Engineer: The target is CcmA, the ATP-binding protein of a Sphingomonas heme ABC exporter: MLFSGVSFDLQSGDAAVVTGPNGVGKSSLIRIAASLLAPFEGSVTCDTAQALLTEASALDPDRTLIAALRFWAALDDKPVANTRIARALSALDLNALADIPVRLLSTGQRRRASIARVAASGAPVWLLDEPANGLDTVSIARLETLIAEHRATGGIALVATHLPLAIPHAQEIAL

The starting design is a 64-residue minibinder: QLRVDASHPDNKESELEFIYNYGKMLIDKRVRHLGKEYGLSEEEVERLRRERIEELEEIIKKLQ

Computed backbone of the complex, before any changes:
Amino acid sequence: MLFSGVSFDLQSGDAAVVTGPNGVGKSSLIRIAASLLAPFEGSVTCDTAQALLTEASALDPDRTLIAALRFWAALDDKPVANTRIARALSALDLNALADIPVRLLSTGQRRRASIARVAASGAPVWLLDEPANGLDTVSIARLETLIAEHRATGGIALVATHLPLAIPHAQEIAL
Amino acid sequence: QLRVDASHPDNKESELEFIYNYGKMLIDKRVRHLGKEYGLSEEEVERLRRERIEELEEIIKKLQ
């Protein structure tokens, strides 16, 4: 058992940051919050759509970046995915790469693309597993801005990170 | 609202298994919504689900 008795409640606009050593269970807490891993004890409730950032890329390596993003965006129940994708590409400085196959992107470009997939989802709840990994300083600032803008619209962010991220007024969940 | 009250389970799921289960969850929700919105039969809903799942499986294979 990596942790016990973790309890928190996030309302519209709230954020939480899950901290602790690697291997302490940060990714497992993210998966529990996503209802993709049953907790040993306790429960999870979430009454709105969620988008999940995983450590590994989920983008089809053979498709262009924009086509790979469209696969995931089409699974959202909101019909106007192209506008959300365009905004996400711009926010993460990916416009010039839209027509490039994902397999040809650098590691950092793929990481930004994975974040763009979450941003394009339209989901009110973001579950972000180590989102700053593989990002340079400029891209970390873009991520922080993206999270802040999400929260300003009433979105929720749960962020597991061992790297510093500026997320004002976030609840800390130390594991 | 997101509410969590939890202890860590003893469960070992690979990262690709996790991505697959996440994609399946989204596909199930989307196809159910389309079925409701367009009045699709159960057979039509299952066909759409299978098509999306097959596409997801191909992506997962490429990520290995």

Where does it sit?

Analyst: Its opening strand pairs with the target's strands around Phe8 and Thr45. A loop passes the target's Ser28 and Leu37, and two helices cover a surface running from the target's Arg31 to Phe71, Trp72 and Leu75. The structures and binding effects here are a model's plausible estimates, and none is measured. Each trial is compared with the template, the best design so far.

Engineer: What happens with N11D and K29R?

Analyst: Predicted binding is unchanged, so the template stays. In the loop, Asn11 rests on the target's Leu37, whereas Asp11 only grazes its Ser28. In the first helix, Lys29 has no steady partner, and Arg29 hardly reaches the target.

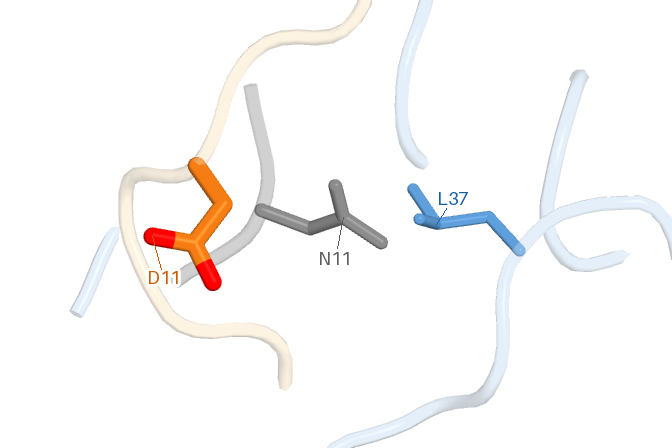
N11D beside the target's Leu37, with the old side chain gray, the new one orange and target residues blue. These views use one predicted model apiece and draw its polar contacts as dashes; the text counts only contacts that most of the models share.

Engineer: And N11D with E13L?

Analyst: That pair is predicted to bind more tightly and becomes the template. This time Asp11 keeps the contact with the target's Leu37 and forms a salt bridge to its Arg31. Loop position 13 only skims that arginine, as glutamate or leucine. Removing a nearby negative charge may favor the new bridge, but neither mutation is tested alone.

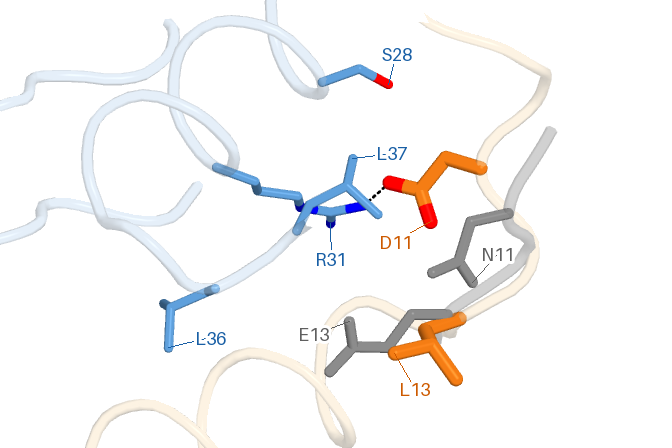
N11D and E13L near the target's Ser28, Arg31, Leu36 and Leu37.

Engineer: What about L56R and I59R in the second helix?

Analyst: They come out far behind in the prediction. Leu56 lies against the target's Phe71 and Trp72, and Ile59 against its Asp60 and Phe71. With the arginines, the model cannot place the binder reliably. Burying charges on this aromatic patch is probably costly.

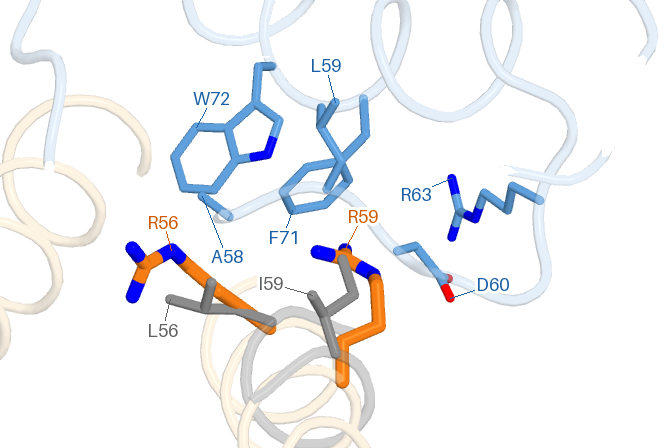
L56R and I59R, overlaid on the template's pose, near the target's Asp60, Phe71 and Trp72.

Engineer: How do R30Y and L63I fare?

Analyst: They are predicted to diminish binding. Arg30, in the first helix, hydrogen-bonds to the target's backbone at Ala74 and Asp77, while Tyr30 keeps only the packing on its Leu75. At the binder's tail, Leu63 sits on the target's Ser57 and Ala58, but Ile63 makes only glancing contact. Either loss could matter.

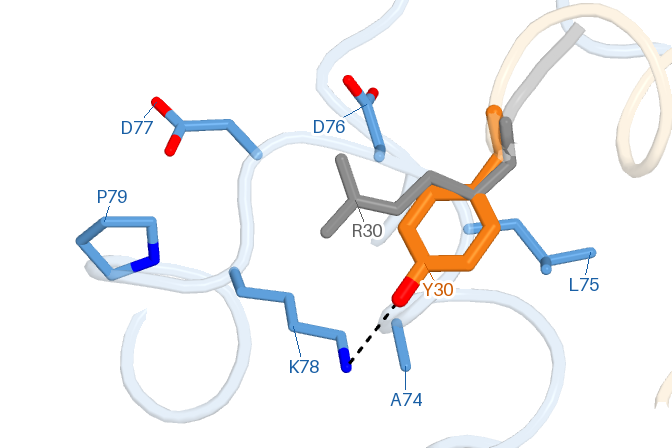
R30Y near the target's Ala74, Leu75 and Asp77.

Engineer: In the strand, what do R3V and V4F do?

Analyst: The variant is predicted to bind more weakly. Backbone pairing survives, but Val3 lacks the salt bridge from Arg3 to the target's Asp9. Val4 fits among the target's Phe8, Ala33 and Val44. Phe4 also reaches its Leu29 and Ile32, while the binder's Ala6 loses that isoleucine, so the ring may crowd the strand.

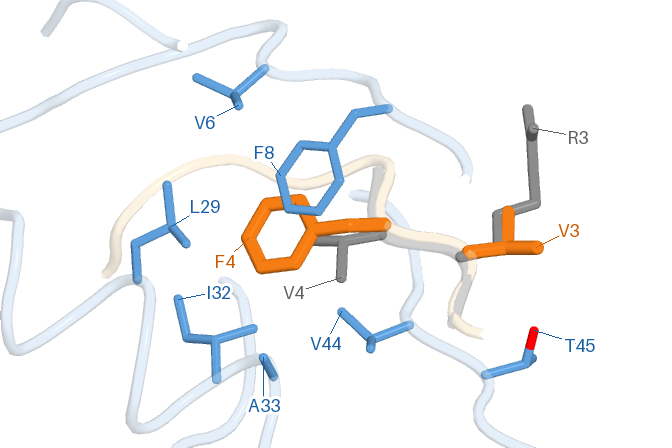
R3V and V4F with the target's Phe8, Leu29, Ile32, Val44 and Thr45.

Engineer: What about H8F with R30I?

Analyst: That is predicted to be very harmful. His8, at the start of the loop, lies on the target's Leu2 and Phe3. Phe8 shifts toward the target's Ser28, Leu29 and Ile32, and its backbone bond moves from Phe3 to Leu2. Ile30 cannot make the arginine's hydrogen bonds. Both a displaced loop and those missing bonds may contribute.

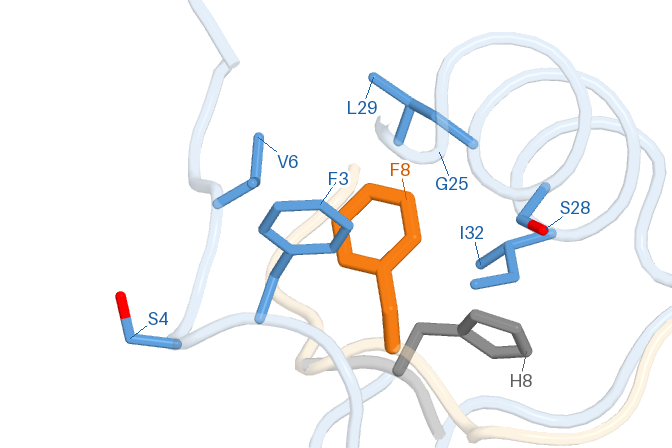
H8F among the target's Phe3, Ser28, Leu29 and Ile32.

Engineer: And D10E with I59A?

Analyst: Predicted binding is much weaker. Loop position 10 has little contact as either acid. Ala59 still touches the target's Asp60 but loses its Phe71. Uncovering that ring is the likelier cause, though an effect on loop shape is possible.

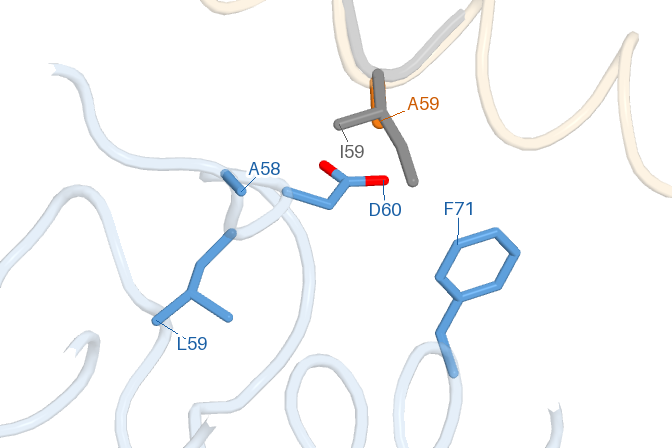
I59A beside the target's Asp60 and Phe71.

Engineer: What comes of P9Q and E55V?

Analyst: They are predicted to be harmless, and the template stays. Pro9 only brushes the target's Phe40, while Gln9 settles against it and Met1. In the second helix, Val55 keeps the contact Glu55 has with the target's Phe71 but gives up the salt bridge to its Arg63. That bridge seems dispensable, unless the glutamine compensates.

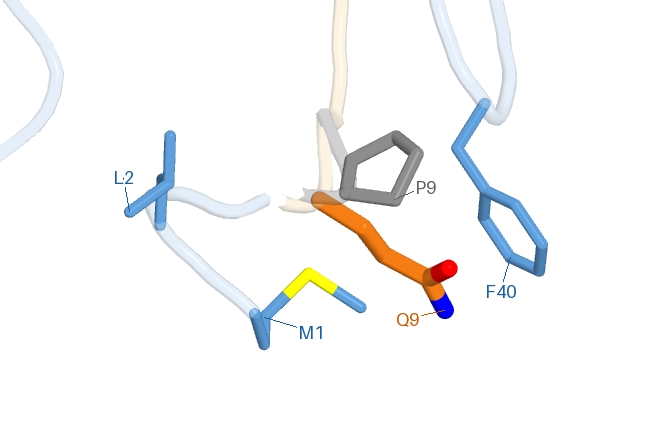
P9Q near the target's Met1, Leu2 and Phe40.

Engineer: How about L2A and D5N?

Analyst: They come out level in the prediction. Ala2 keeps the leucine's contact with the target's Cys46 but loses its Leu158. Asn5 touches the target's Ser7 without the aspartate's hydrogen bond. Both retain their backbone pairing, which may matter more here than the side chains.

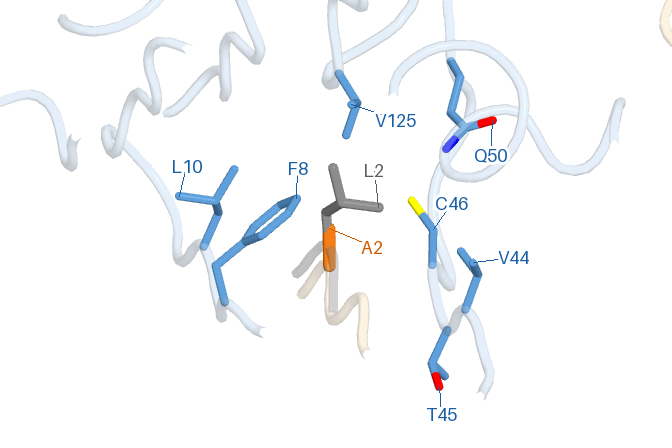
L2A near the target's Phe8, Leu10 and Cys46.

Engineer: What do H8W and E15V give?

Analyst: They are predicted to diminish binding sharply. Trp8 leaves the target's Leu2 and reaches its Ser28, Ile32 and Leu37. In the first helix, Val15 loses the salt bridge from Glu15 to the target's Arg31, along with hydrogen bonds to the backbone of its Glu55 and Ala56. Both larger rings tried at position 8 accompany large losses, but each has a partner that removes polar bonds.

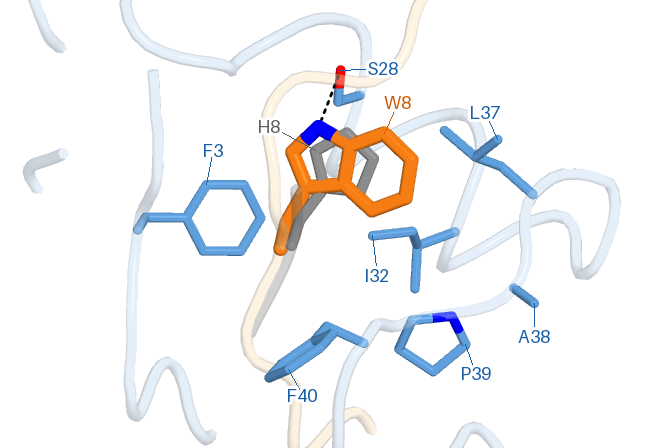
H8W among the target's Phe3, Ser28, Ile32 and Leu37.

Engineer: And D10Y with I27M?

Analyst: The prediction puts them far behind. Tyr10 scarcely meets the target's Leu2. In the first helix, Met27 keeps the isoleucine's contact with the target's Leu75 and adds its Phe71. The binder's Gln1 and His8 lose some contacts, but none of this clearly explains so large a drop.

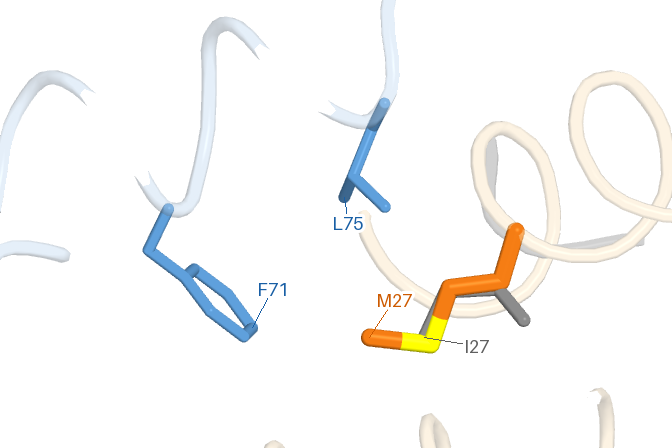
I27M beside the target's Phe71 and Leu75.

Engineer: What about L13E with E55W?

Analyst: The pair is predicted to bind far more weakly. Glu13 restores the starting residue and bonds to the target's Arg31 through its backbone. Trp55 loses the bridge to the target's Arg63 and lies on its Phe71, which the binder's Leu56 no longer touches. Val55 also lacks the bridge, so I suspect the tryptophan's bulk, the restored charge or both.

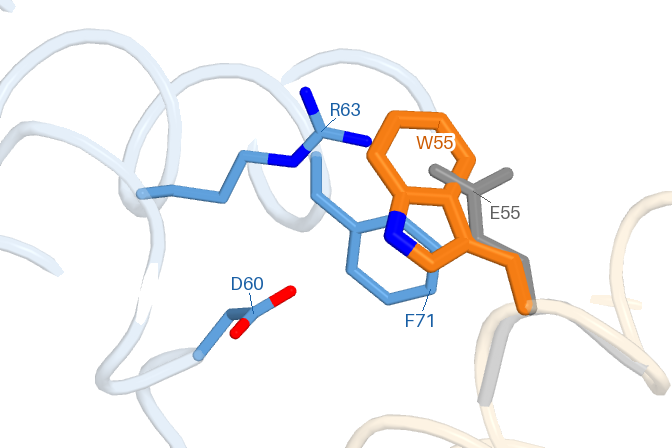
E55W near the target's Asp60, Arg63 and Phe71.

Engineer: How do D5F and P9T do?

Analyst: Predicted binding holds steady. Phe5 trades the hydrogen bond to the target's Ser7 for packing on its Gly5, Ser7 and Gly42, with backbone pairing intact. Thr9 touches the target's Met1, where the proline skims its Phe40. Both positions look permissive.

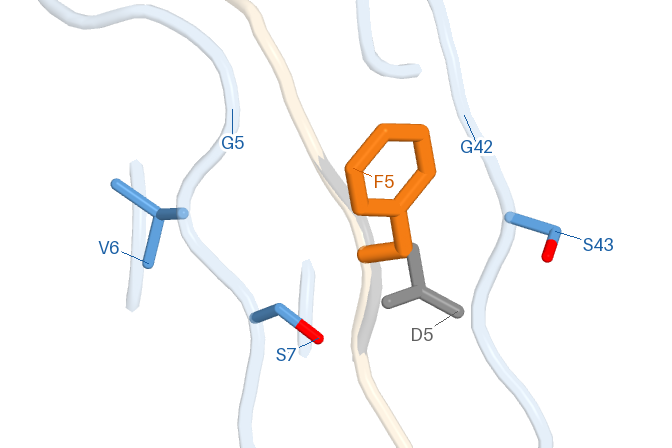
D5F over the target's Gly5, Ser7, Gly42 and Ser43.

Engineer: And R3E with D10T?

Analyst: They make no real difference to predicted binding. Glu3 loses the bridge to the target's Asp9 but keeps the backbone bond to its Thr45. Thr10, like the aspartate, has no lasting contact. The bridge appears expendable, which casts more suspicion on V4F in the earlier trial.

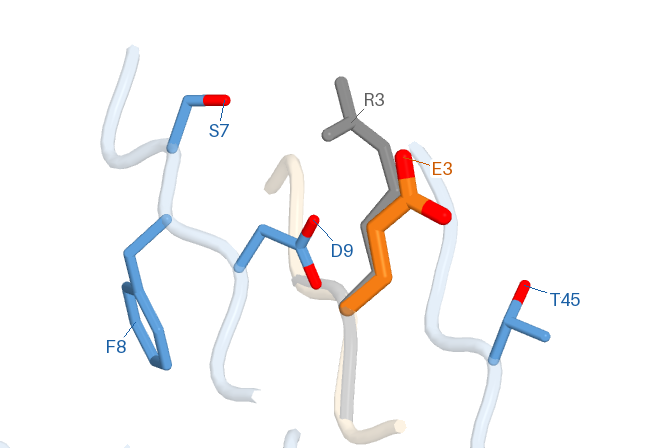
R3E near the target's Asp9 and Thr45.

Engineer: In the first helix, what about I19W and L26V?

Analyst: Together they are predicted to be very harmful. Ile19 sits on the target's Thr54, Ala56 and Ala58, and Trp19 extends further, to its Leu52, Trp72 and Arg117. Val26 loses the leucine's hold on the target's Trp72 and hardly reaches its Leu75. The binder's Tyr22 also loses Trp72. The large ring may wedge the helix out of position while the valine leaves a gap.

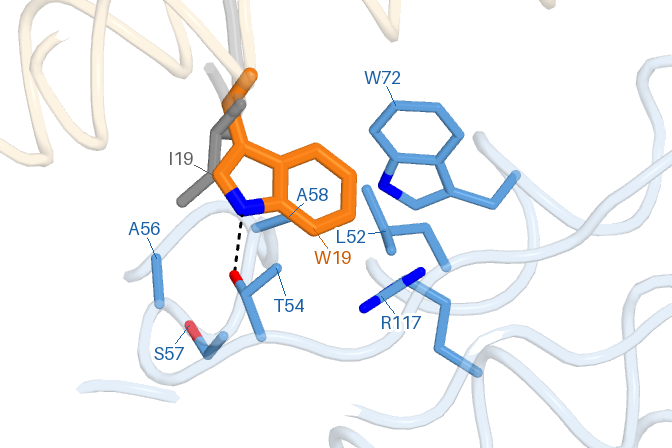
I19W among the target's Leu52, Thr54, Ala56, Trp72 and Arg117.

Engineer: What happens with F18V and K62A?

Analyst: They are predicted to boost binding and become the template. In the first helix, Phe18 touches the target's Arg31, Leu36 and Leu37, while Val18 keeps only Arg31. Near the tail, Ala62 stays on the target's Pro61 but drops the lysine's bridges to its Asp60 and Asp62. The binder's Asp11 gains packing on the target's Ser28, and its Leu63 on Pro61. Smaller side chains may let the binder seat better, though their separate effects are unknown.

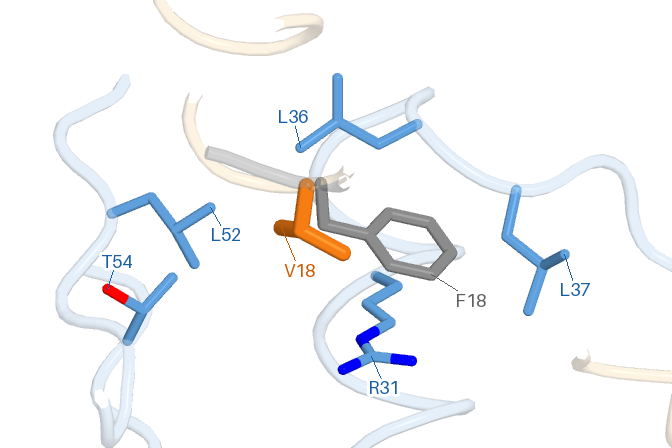
F18V beside the target's Arg31, Leu36 and Leu37.

Engineer: And A6F with A62N?

Analyst: That variant ties in the prediction and is not kept. In the strand, Phe6 extends the alanine's contact with the target's Ile32 to its Phe3, Leu29 and Pro39. Asn62 adds hydrogen bonds to the target's Asp60 and Asp62. Neighboring strand residues lose contacts, perhaps offsetting the gains.

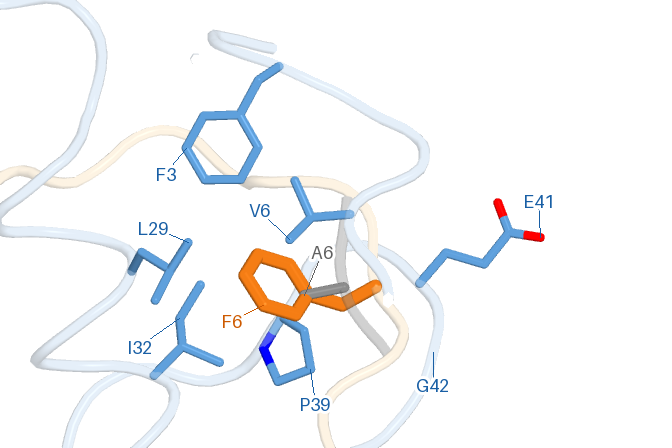
A6F among the target's Phe3, Leu29, Ile32 and Pro39.

Engineer: What about R3D and V4L?

Analyst: They are predicted to be harmless, leaving the template in place. Asp3 keeps its backbone pairing despite the like charge of the target's Asp9. Leu4 retains the valine's contacts and adds the target's Val6 and Leu29. The binder's Ala6 loses the target's Ile32, as with V4F, so that shift alone seems not to explain the earlier loss. The pocket may simply accept a flexible leucine more readily than a rigid ring.

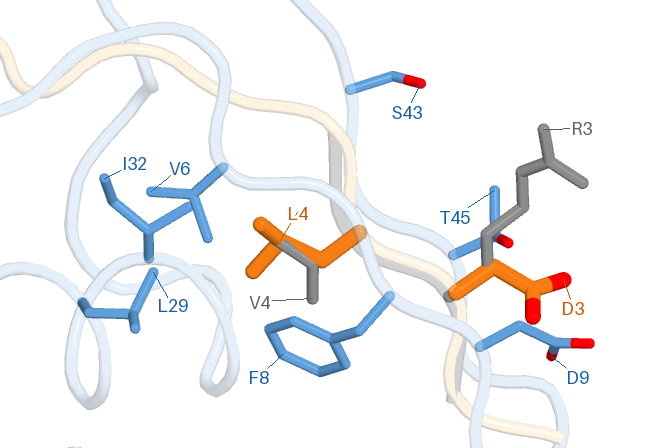
R3D and V4L with the target's Val6, Phe8, Asp9 and Leu29.

Engineer: Which design is best overall?

Analyst: The one carrying N11D, E13L, F18V and K62A, which comes out far ahead of the start in the prediction, with a confidently modelled interface: QLRVDASHPDDKLSELEVIYNYGKMLIDKRVRHLGKEYGLSEEEVERLRRERIEELEEIIKALQ

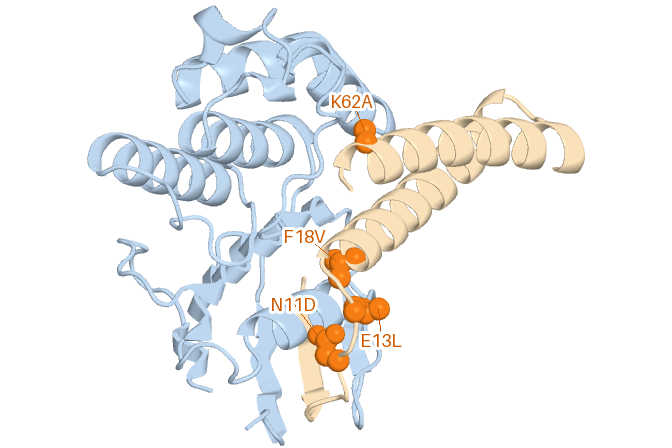
The final complex, with the target pale blue, the binder pale orange and side chains that differ from the start as orange spheres.

Engineer: So what does this target want from a binder?

Analyst: The predictions favor a strand at binder positions 2 to 7 held by backbone pairing, with valine or leucine at 4 and considerable freedom at 3 and 5. They favor keeping His8, with the acids Asp11 and Glu15 facing the target's Arg31 and leucine at 13. The target's Phe71, Trp72 and Leu75 appear to need nonpolar cover from the binder's Tyr22, Leu26, Ile27, Leu56 and Ile59, with Arg30 bonding to the backbone alongside. Isoleucine suits 19, valine suits 18, and a small neutral residue serves at 62.

Since the mutations come in pairs, the warnings are tentative. The predictions disfavor arginines at 56 and 59, shrinking 26 or 59, removing the polar bonds at 15 or 30, and bulky rings at 4, 8, 19 or 55, even where those rings touch more of the target.